Researcher: The surface this binder covers belongs to a winged helix-turn-helix transcriptional regulator from Bacillota. It is a mixed patch: helices carrying serines, glutamates and basic residues, next to strands and a loop with exposed tyrosines. These are the starting sequences.
Target: MAELLEVLRSLADETRYKLIKLLLQYDYCVSALAKKLNISESAVSQQLKVLRQAGLIKGDKRGYYTHYYVERQLLQQAAQDLEQLAHLAPRSTACPHPNKGSCRCERREKDE
Starting binder, 77 residues: PSKEEIIDEIIRDEIMDFYEEHLKEEEDEENIYLYNEVFLTSFKKALRRKGYNVELSDKDLELIVDKFIEAIRRIKQ

Structure prediction before any mutation:
Amino acid sequence: MAELLEVLRSLADETRYKLIKLLLQYDYCVSALAKKLNISESAVSQQLKVLRQAGLIKGDKRGYYTHYYVERQLLQQAAQDLEQLAHLAPRSTACPHPNKGSCRCERREKDE
Amino acid sequence: PSKEEIIDEIIRDEIMDFYEEHLKEEEDEENIYLYNEVFLTSFKKALRRKGYNVELSDKDLELIVDKFIEAIRRIKQ
């Protein structure tokens, strides 16, 4: 649960979502990402930090650049957790009020 | 001055402002690598501002990044 929320927070931004889409296709460096999104390298670095702190991306140093890639398993786990959430059974009967006599959540007309 | 002396001069002159702007509140050392290209861009601007007409090979860029990382690590200690 806490892991899901961290992943969702990290993805809840248009730029970070675009960065993940790019990084799923190829392990780009900061400069390449900045060029593709037409934003500054500093803006990319700041957004990648959020994704890295959530564990969703990792760095691979190649010379003087670091290339980033997506931890697909973490993304897949988040998708699975969301699917489980969407399948929670609806409550069928009761109002959760401790004093149900005054609550109108239950049907009363069916006894006739 | 030699190319390495120019590199050392610029890093010495630029590193503290760069640290204060981008890295002073950074807790995770692995996040330093996110700023390699940002520093290289700052370095190239400073090189031009000081009037140096020096071409930087890939080996020069690797040296600059290594010195940048080392300098940041010394500051954070």
């Amino acid at each position: 649960m806490a892991e899901l929320l961290e992943v969702l927070r990290s993805l809840a931004d248009e730029t970070r979502y675009k960065l993940i889409k790019l990084l799923l296709q190829y392990d780009y460096c900061v400069s390449a990402l900045a060029k593709k999104l037409n934003i500054s390298e500093s803006a990319v670095s700041q957004q990648l930090k959020v994704l890295r702190q959530a564990g969703l991306i990792k760095g691979d140093k190649r010379g003087y650049y670091t290339h980033y890639y997506v931890e697909r398993q973490l993304l897949q786990q988040a998708a699975q957790d969301l699917e489980q959430l969407a399948h929670l059974a609806p409550r069928s009967t009761a109002c959760p009020h401790p004093n149900k006599g005054s609550c109108r959540c239950e049907r009363r007309e069916k006894d006739e | 001055p030699s190319k390495e002396e120019i590199i050392d001069e610029i890093i010495r002159d630029e590193i503290m402002d760069f640290y204060e702007e981008h890295l002073k509140e950074e807790e995770d050392e692995e996040n330093i690598y996110l700023y390699n290209e940002v520093f290289l861009t700052s370095f190239k601007k400073a090189l031009r501002r000081k009037g140096y007409n020096v071409e930087l090979s890939d080996k020069d860029l690797e040296l600059i990044v290594d010195k940048f990382i080392e300098a940041i690590r010394r500051i954070k200690q």
How does the binder sit on that patch?

Modeller: Mostly through its second helix. There, L34 packs on target L48, K49 and Y68, and E37 hydrogen-bonds to the backbone of target V30 and S31. In the loop before that helix, E26 and D28 form salt bridges with target K49 and R52. On the third helix, D58, L61, E62 and V65 all pack on target Y64. Every structure and effect we discuss is computed; nothing here has been tested at the bench.

Researcher: The first variant is E30G + Y35T + E62W. In the reference, E30 makes slight contact with target R52, Y35 packs on target S45, and E62 packs on target Y64. What happens?

Modeller: The variant is predicted to bind more weakly, so the reference stays. The model finds no reliable placement for the complex, which leaves no new contacts to read. One possible factor is that T35 is smaller than tyrosine and offers less surface to S45, but the three mutations can't be separated.

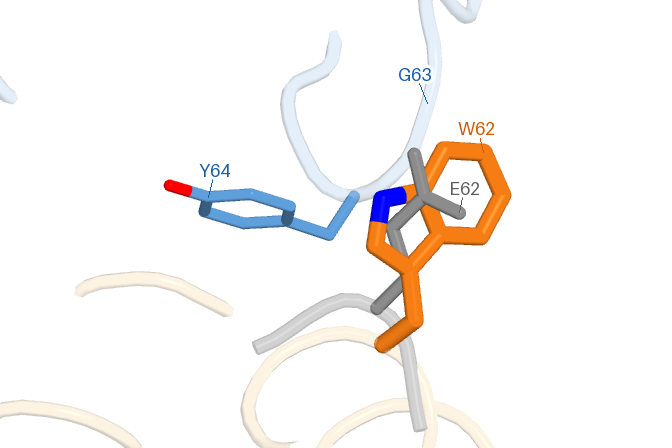
Close-up of E62W, with the old side chain in gray, the new one in orange and target residues G63 and Y64 in blue. Dashes in these pictures mark polar contacts in a single prediction; the text goes by what most predictions agree on, which may be fewer bonds.

Researcher: Now H22N + L34F. H22, on the first helix, only grazes target S42. L34 packs on target L48, K49 and Y68, and its backbone hydrogen-bonds to S45.

Modeller: A large predicted loss, and the reference is unchanged. Again the model can't place the binder dependably. Phenylalanine is bulkier than leucine and may not fit the space L34 fills, though H22N changes at the same time and could contribute.

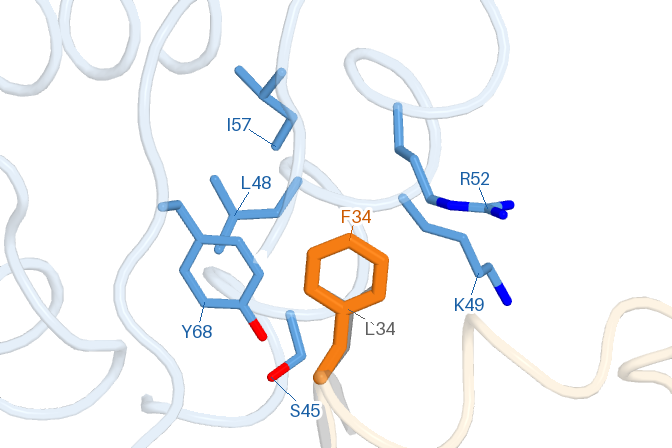
Close-up of L34F with target residues S45, L48, K49, R52, I57 and Y68.

Researcher: Take Y35H + E37T, both on the second helix. Y35 packs on target S45. E37 packs on target V30, S31 and Y65 and hydrogen-bonds to the backbone of V30 and S31.

Modeller: This pair is predicted to be very harmful, and the reference holds. No trustworthy pose comes out. Threonine is shorter than glutamate and carries no charge, so T37 probably can't replace E37's hydrogen bonds; how much Y35H adds is unknown.

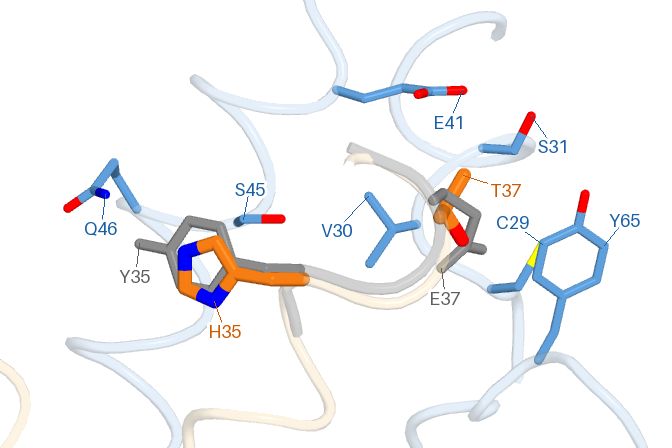
Close-up of Y35H and E37T with target residues C29, V30, S31, E41, S45, Q46 and Y65.

Researcher: On the third helix, the variant is L61M + E62R. Both old side chains pack on target Y64.

Modeller: Computed binding hardly moves, so the pair looks harmless but isn't adopted. M61 and R62 both still pack on Y64. Methionine is nonpolar like leucine, and arginine's long side chain can also lie against an aromatic ring, which would fit the small effect.

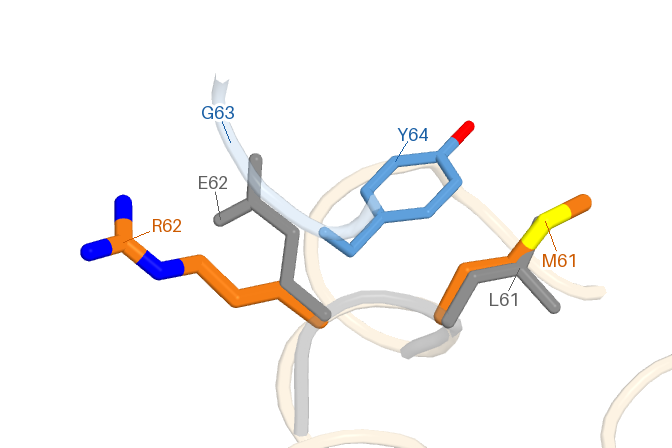
Close-up of L61M and E62R with target residues G63 and Y64.

Researcher: Y33V is a single mutation on the second helix, where Y33 lightly touches target T66 and Y68.

Modeller: It is expected to leave affinity about where it was, and the reference stays. V33 keeps only a faint touch on Y68. Elsewhere, binder H22 gains a hydrogen bond to target S42 and E37 packs on C29, but E37 also comes near the like-charged E41, and V65 lets go of Y64. These small shifts may roughly cancel.

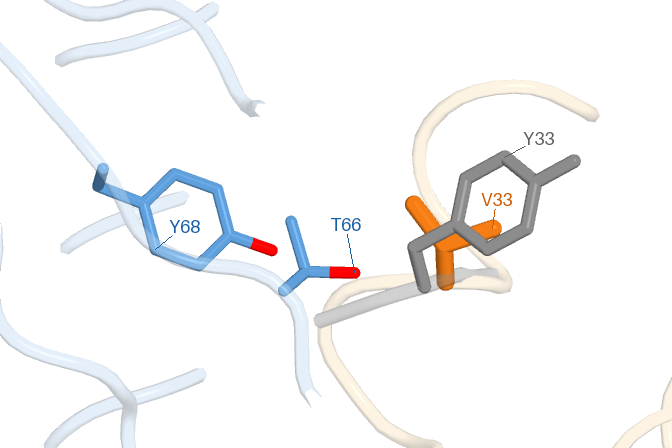
Close-up of Y33V with target residues T66 and Y68.

Researcher: What about Y35L + L40Y + E62K? Y35 packs on target S45, while L40 and E62 pack on target Y64.

Modeller: Computed binding goes down, and the reference is kept. L35 now scarcely meets S45, and Y40 has left Y64 for a light touch on Y65. K62 still packs on Y64, but binder D58 and V65 no longer do. The thinner packing around Y64 is a plausible reason, without showing which mutation is responsible.

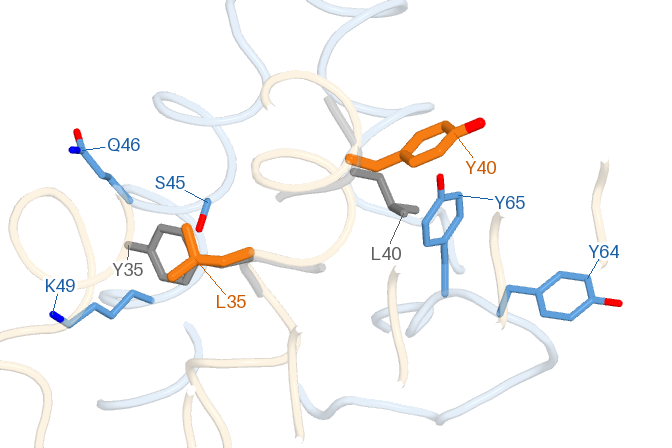
Close-up of Y35L and L40Y with target residues S45, Q46, K49, Y64 and Y65.

Researcher: T41R, then, alone. T41 sits further along the second helix and hydrogen-bonds to target E41.

Modeller: This one is predicted to be harmful, so the reference doesn't change. R41 does form a salt bridge with E41, as the opposite charges would suggest. The contacts therefore don't explain the loss, and a new salt bridge is evidently no guarantee of a better prediction.

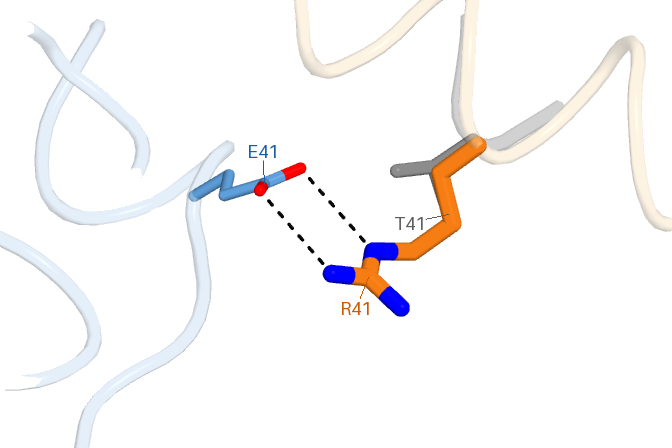
Close-up of T41R with target residue E41.

Researcher: E37V tests position 37 by itself. To recap, E37 packs on target V30, S31 and Y65 and hydrogen-bonds to the backbone of V30 and S31.

Modeller: The variant is predicted to bind more weakly, and the reference remains. V37 still packs on V30, S31 and Y65, and adds E41. What disappears is the hydrogen bonding, which valine's nonpolar side chain can't provide; that is the likely cause, since the packing survives.

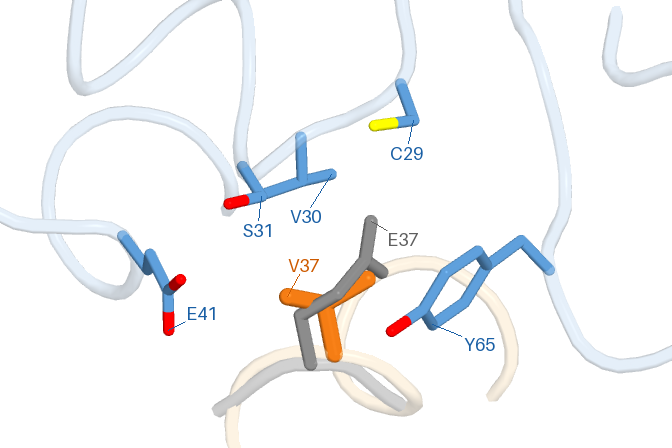
Close-up of E37V with target residues C29, V30, S31, E41 and Y65.

Researcher: One position earlier is N36Q. N36 hydrogen-bonds to the backbone of target Y64.

Modeller: A large predicted gain, so N36Q is carried forward and becomes the new reference. Q36 keeps the hydrogen bond to the Y64 backbone and adds one to target T66. Glutamine has the same amide group on a longer side chain, which probably lets it serve both. Binder E26 also packs on K49 now, and E37 on C29.

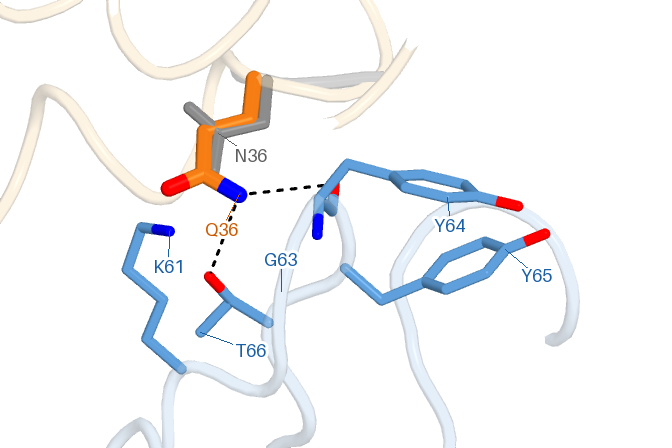
Close-up of N36Q with target residues K61, G63, Y64, Y65 and T66.

Researcher: On that new reference, consider V38I + L40E + E62D. V38 packs on target E41 and S42, L40 on Y64, and E62 on G63 and Y64.

Modeller: It is predicted to bind far more weakly, and the N36Q design stays the reference. The model offers no dependable pose. L40E is a reasonable suspect, because it puts a charge where a nonpolar side chain packed on Y64, but the other two mutations can't be cleared.

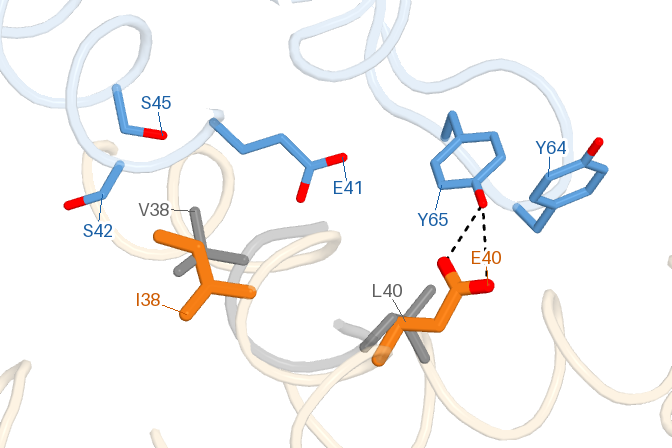
Close-up of V38I and L40E with target residues E41, S42, S45, Y64 and Y65.

Researcher: And E37I + L61K? E37 now packs on target C29, V30 and Y65 and hydrogen-bonds to S31 as well as to the backbone of V30 and S31. L61 packs on target Y64.

Modeller: Affinity is expected to fall sharply, so the reference holds. The complex has no reliable placement. Isoleucine, like valine, can't make E37's hydrogen bonds, which may account for much of the loss. L61K's share is unresolved.

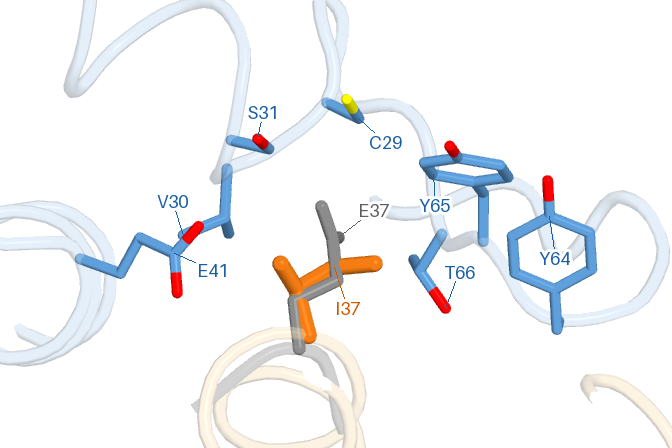
Close-up of E37I with target residues C29, V30, S31, E41, Y64, Y65 and T66.

Researcher: Next, E26A + N31A + K76L. E26 packs on target K49 and forms a salt bridge with it. N31 packs on K49 and hydrogen-bonds to R52. K76, near the end of the third helix, has no steady target contact.

Modeller: Together they are predicted to be helpful, and all three are carried into the new reference. That is surprising from the contacts: A26 touches nothing steadily, A31 only brushes R52, and L76 still has no target contact. The one gain is binder E30 packing on R52. That doesn't clearly explain the improvement, and no single mutation can take the credit.

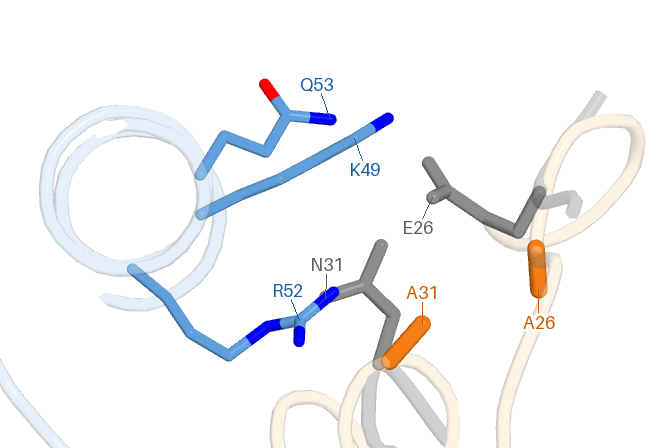
Close-up of E26A and N31A with target residues K49, R52 and Q53.

Researcher: From there, A31R + E62R + I69L. A31 brushes target R52, E62 packs on target Y64, and I69, on the third helix, lightly touches target K61.

Modeller: A steep drop in computed binding, and the reference is unchanged. No pose is reliable enough to interpret. R31 would bring a positive charge towards the positive R52, so repulsion is a fair guess, but the variant doesn't isolate it.

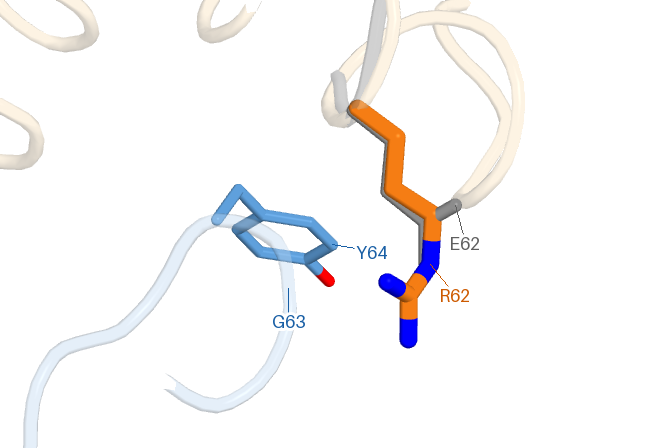
Close-up of E62R, laid onto the earlier design's pose, with target residues G63 and Y64.

Researcher: H22F is on its own this time. H22 barely reaches target S42.

Modeller: The mutation is predicted to be roughly neutral, and the reference stays. F22 does pack on S42, while E37 gives up its packing on C29. Phenylalanine's larger surface may explain the new contact, but small polar S42 gives it little nonpolar surface to bury.

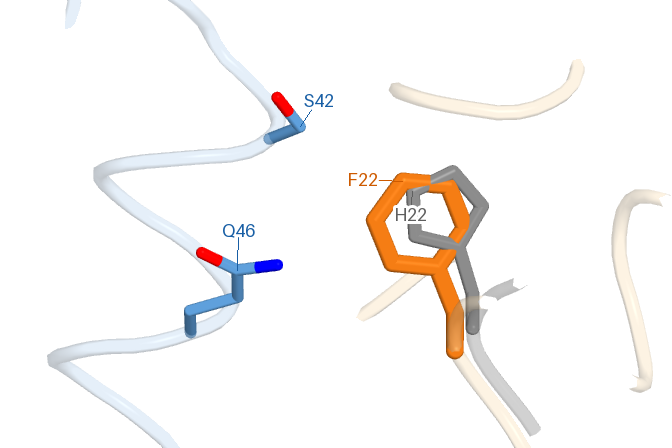
Close-up of H22F with target residues S42 and Q46.

Researcher: Now D28N + I69V. D28, in the loop, holds a salt bridge with target R52, and I69 lightly touches target K61.

Modeller: The pair is predicted to be strongly harmful, leaving the reference in place. N28 keeps a hydrogen bond to R52 but has no charge to pair with it, which is the likelier problem. V69 loses its slight contact, and binder E62 gains packing on G63. The two mutations remain untested apart.

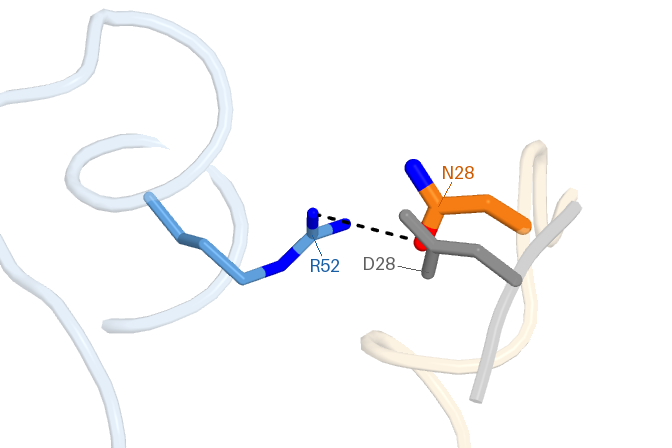
Close-up of D28N with target residue R52.

Researcher: Back to position 36, with Q36P + S42L. Q36 hydrogen-bonds to the backbone of target Y64 and Y65 and to T66. Binder S42 has no steady target contact.

Modeller: Computed binding falls a long way, and the reference survives. P36 packs on Y65 but makes none of Q36's hydrogen bonds, and L42 still touches nothing steadily. Binder E30 also loses its packing and salt bridge with R52, and E37 its packing on C29, although Y33's backbone gains a hydrogen bond to Y68. Proline tends to disrupt helices and lacks glutamine's polar group, so it is the probable culprit.

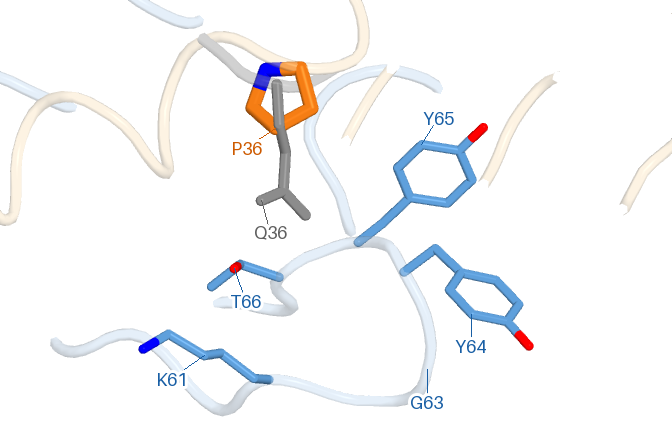
Close-up of Q36P with target residues K61, G63, Y64, Y65 and T66.

Researcher: And A31D + L61K? A31 brushes target R52, and L61 packs on target Y64.

Modeller: This variant is predicted to bind more tightly, and both mutations are carried forward. D31 packs on K49 and forms a salt bridge with R52, while K61 still packs on Y64. The backbone of binder E25 gains a hydrogen bond to K49, though E30 loses its salt bridge with R52. An acid facing two basic residues is a sensible explanation, but L61K's part isn't isolated.

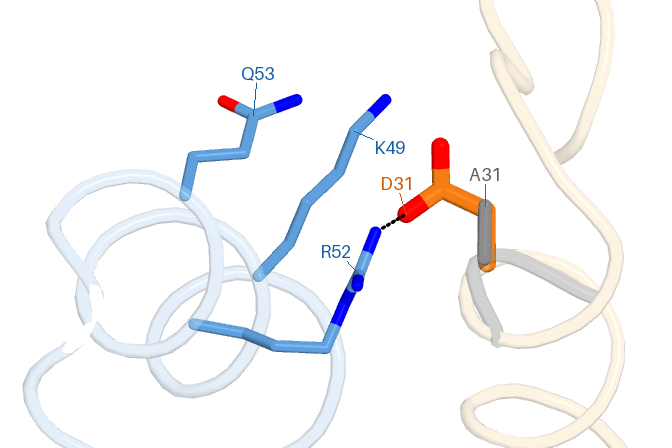
Close-up of A31D with target residues K49, R52 and Q53.

Researcher: Which design is the overall best, and how does it compare with the start?

Modeller: It is this last one, carrying E26A, N31D, N36Q, L61K and K76L relative to the start. The predicted gain over the starting design is large, and the model is confident of the interface.
Final binder: PSKEEIIDEIIRDEIMDFYEEHLKEAEDEEDIYLYQEVFLTSFKKALRRKGYNVELSDKDKELIVDKFIEAIRRILQ

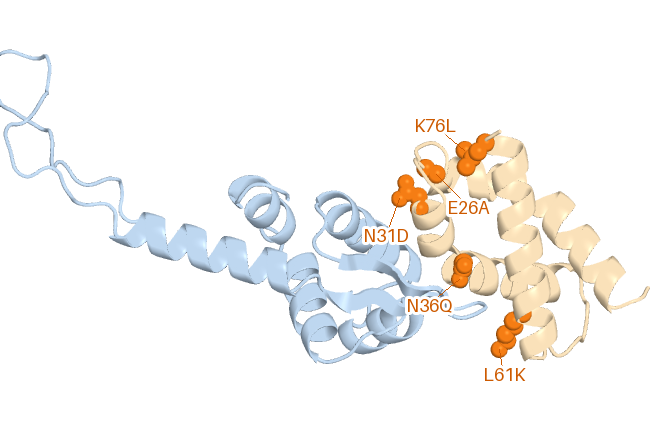
The whole final complex, with the target in pale blue, the binder in pale orange and the side chains that differ from the start as orange spheres.

Researcher: So what does this target want from a binder?

Modeller: The predictions favor a second helix that combines hydrogen bonding, packing and well-placed negative charge. Position 36 has the clearest lesson: a long amide side chain, glutamine, that reaches the Y64 backbone and T66. Proline there should be avoided. Position 37 wants glutamate, for its hydrogen bonds around V30 and S31; valine alone is predicted to be harmful, and threonine and isoleucine appear only in variants that lose.

Facing target K49 and R52, acids look best at binder positions 28 and 31, with arginine at 31 a risk. That evidence comes from combined mutations, and more acid isn't always better, since the design improves in a variant that removes E26.

For packing, L34, Y35 and L40 are worth keeping: every variant that changes them loses, though never through one mutation alone. T41 should stay too, as arginine is predicted to weaken binding despite its salt bridge.

Positions 22 and 33 look more forgiving, given the near-neutral H22F and Y33V. So do 61 and 62, where several side chains can still pack on Y64, although some changes there sit in losing combinations. The broad advice is to satisfy the target's polar groups and basic residues first, and not to trade those contacts for greasy surface.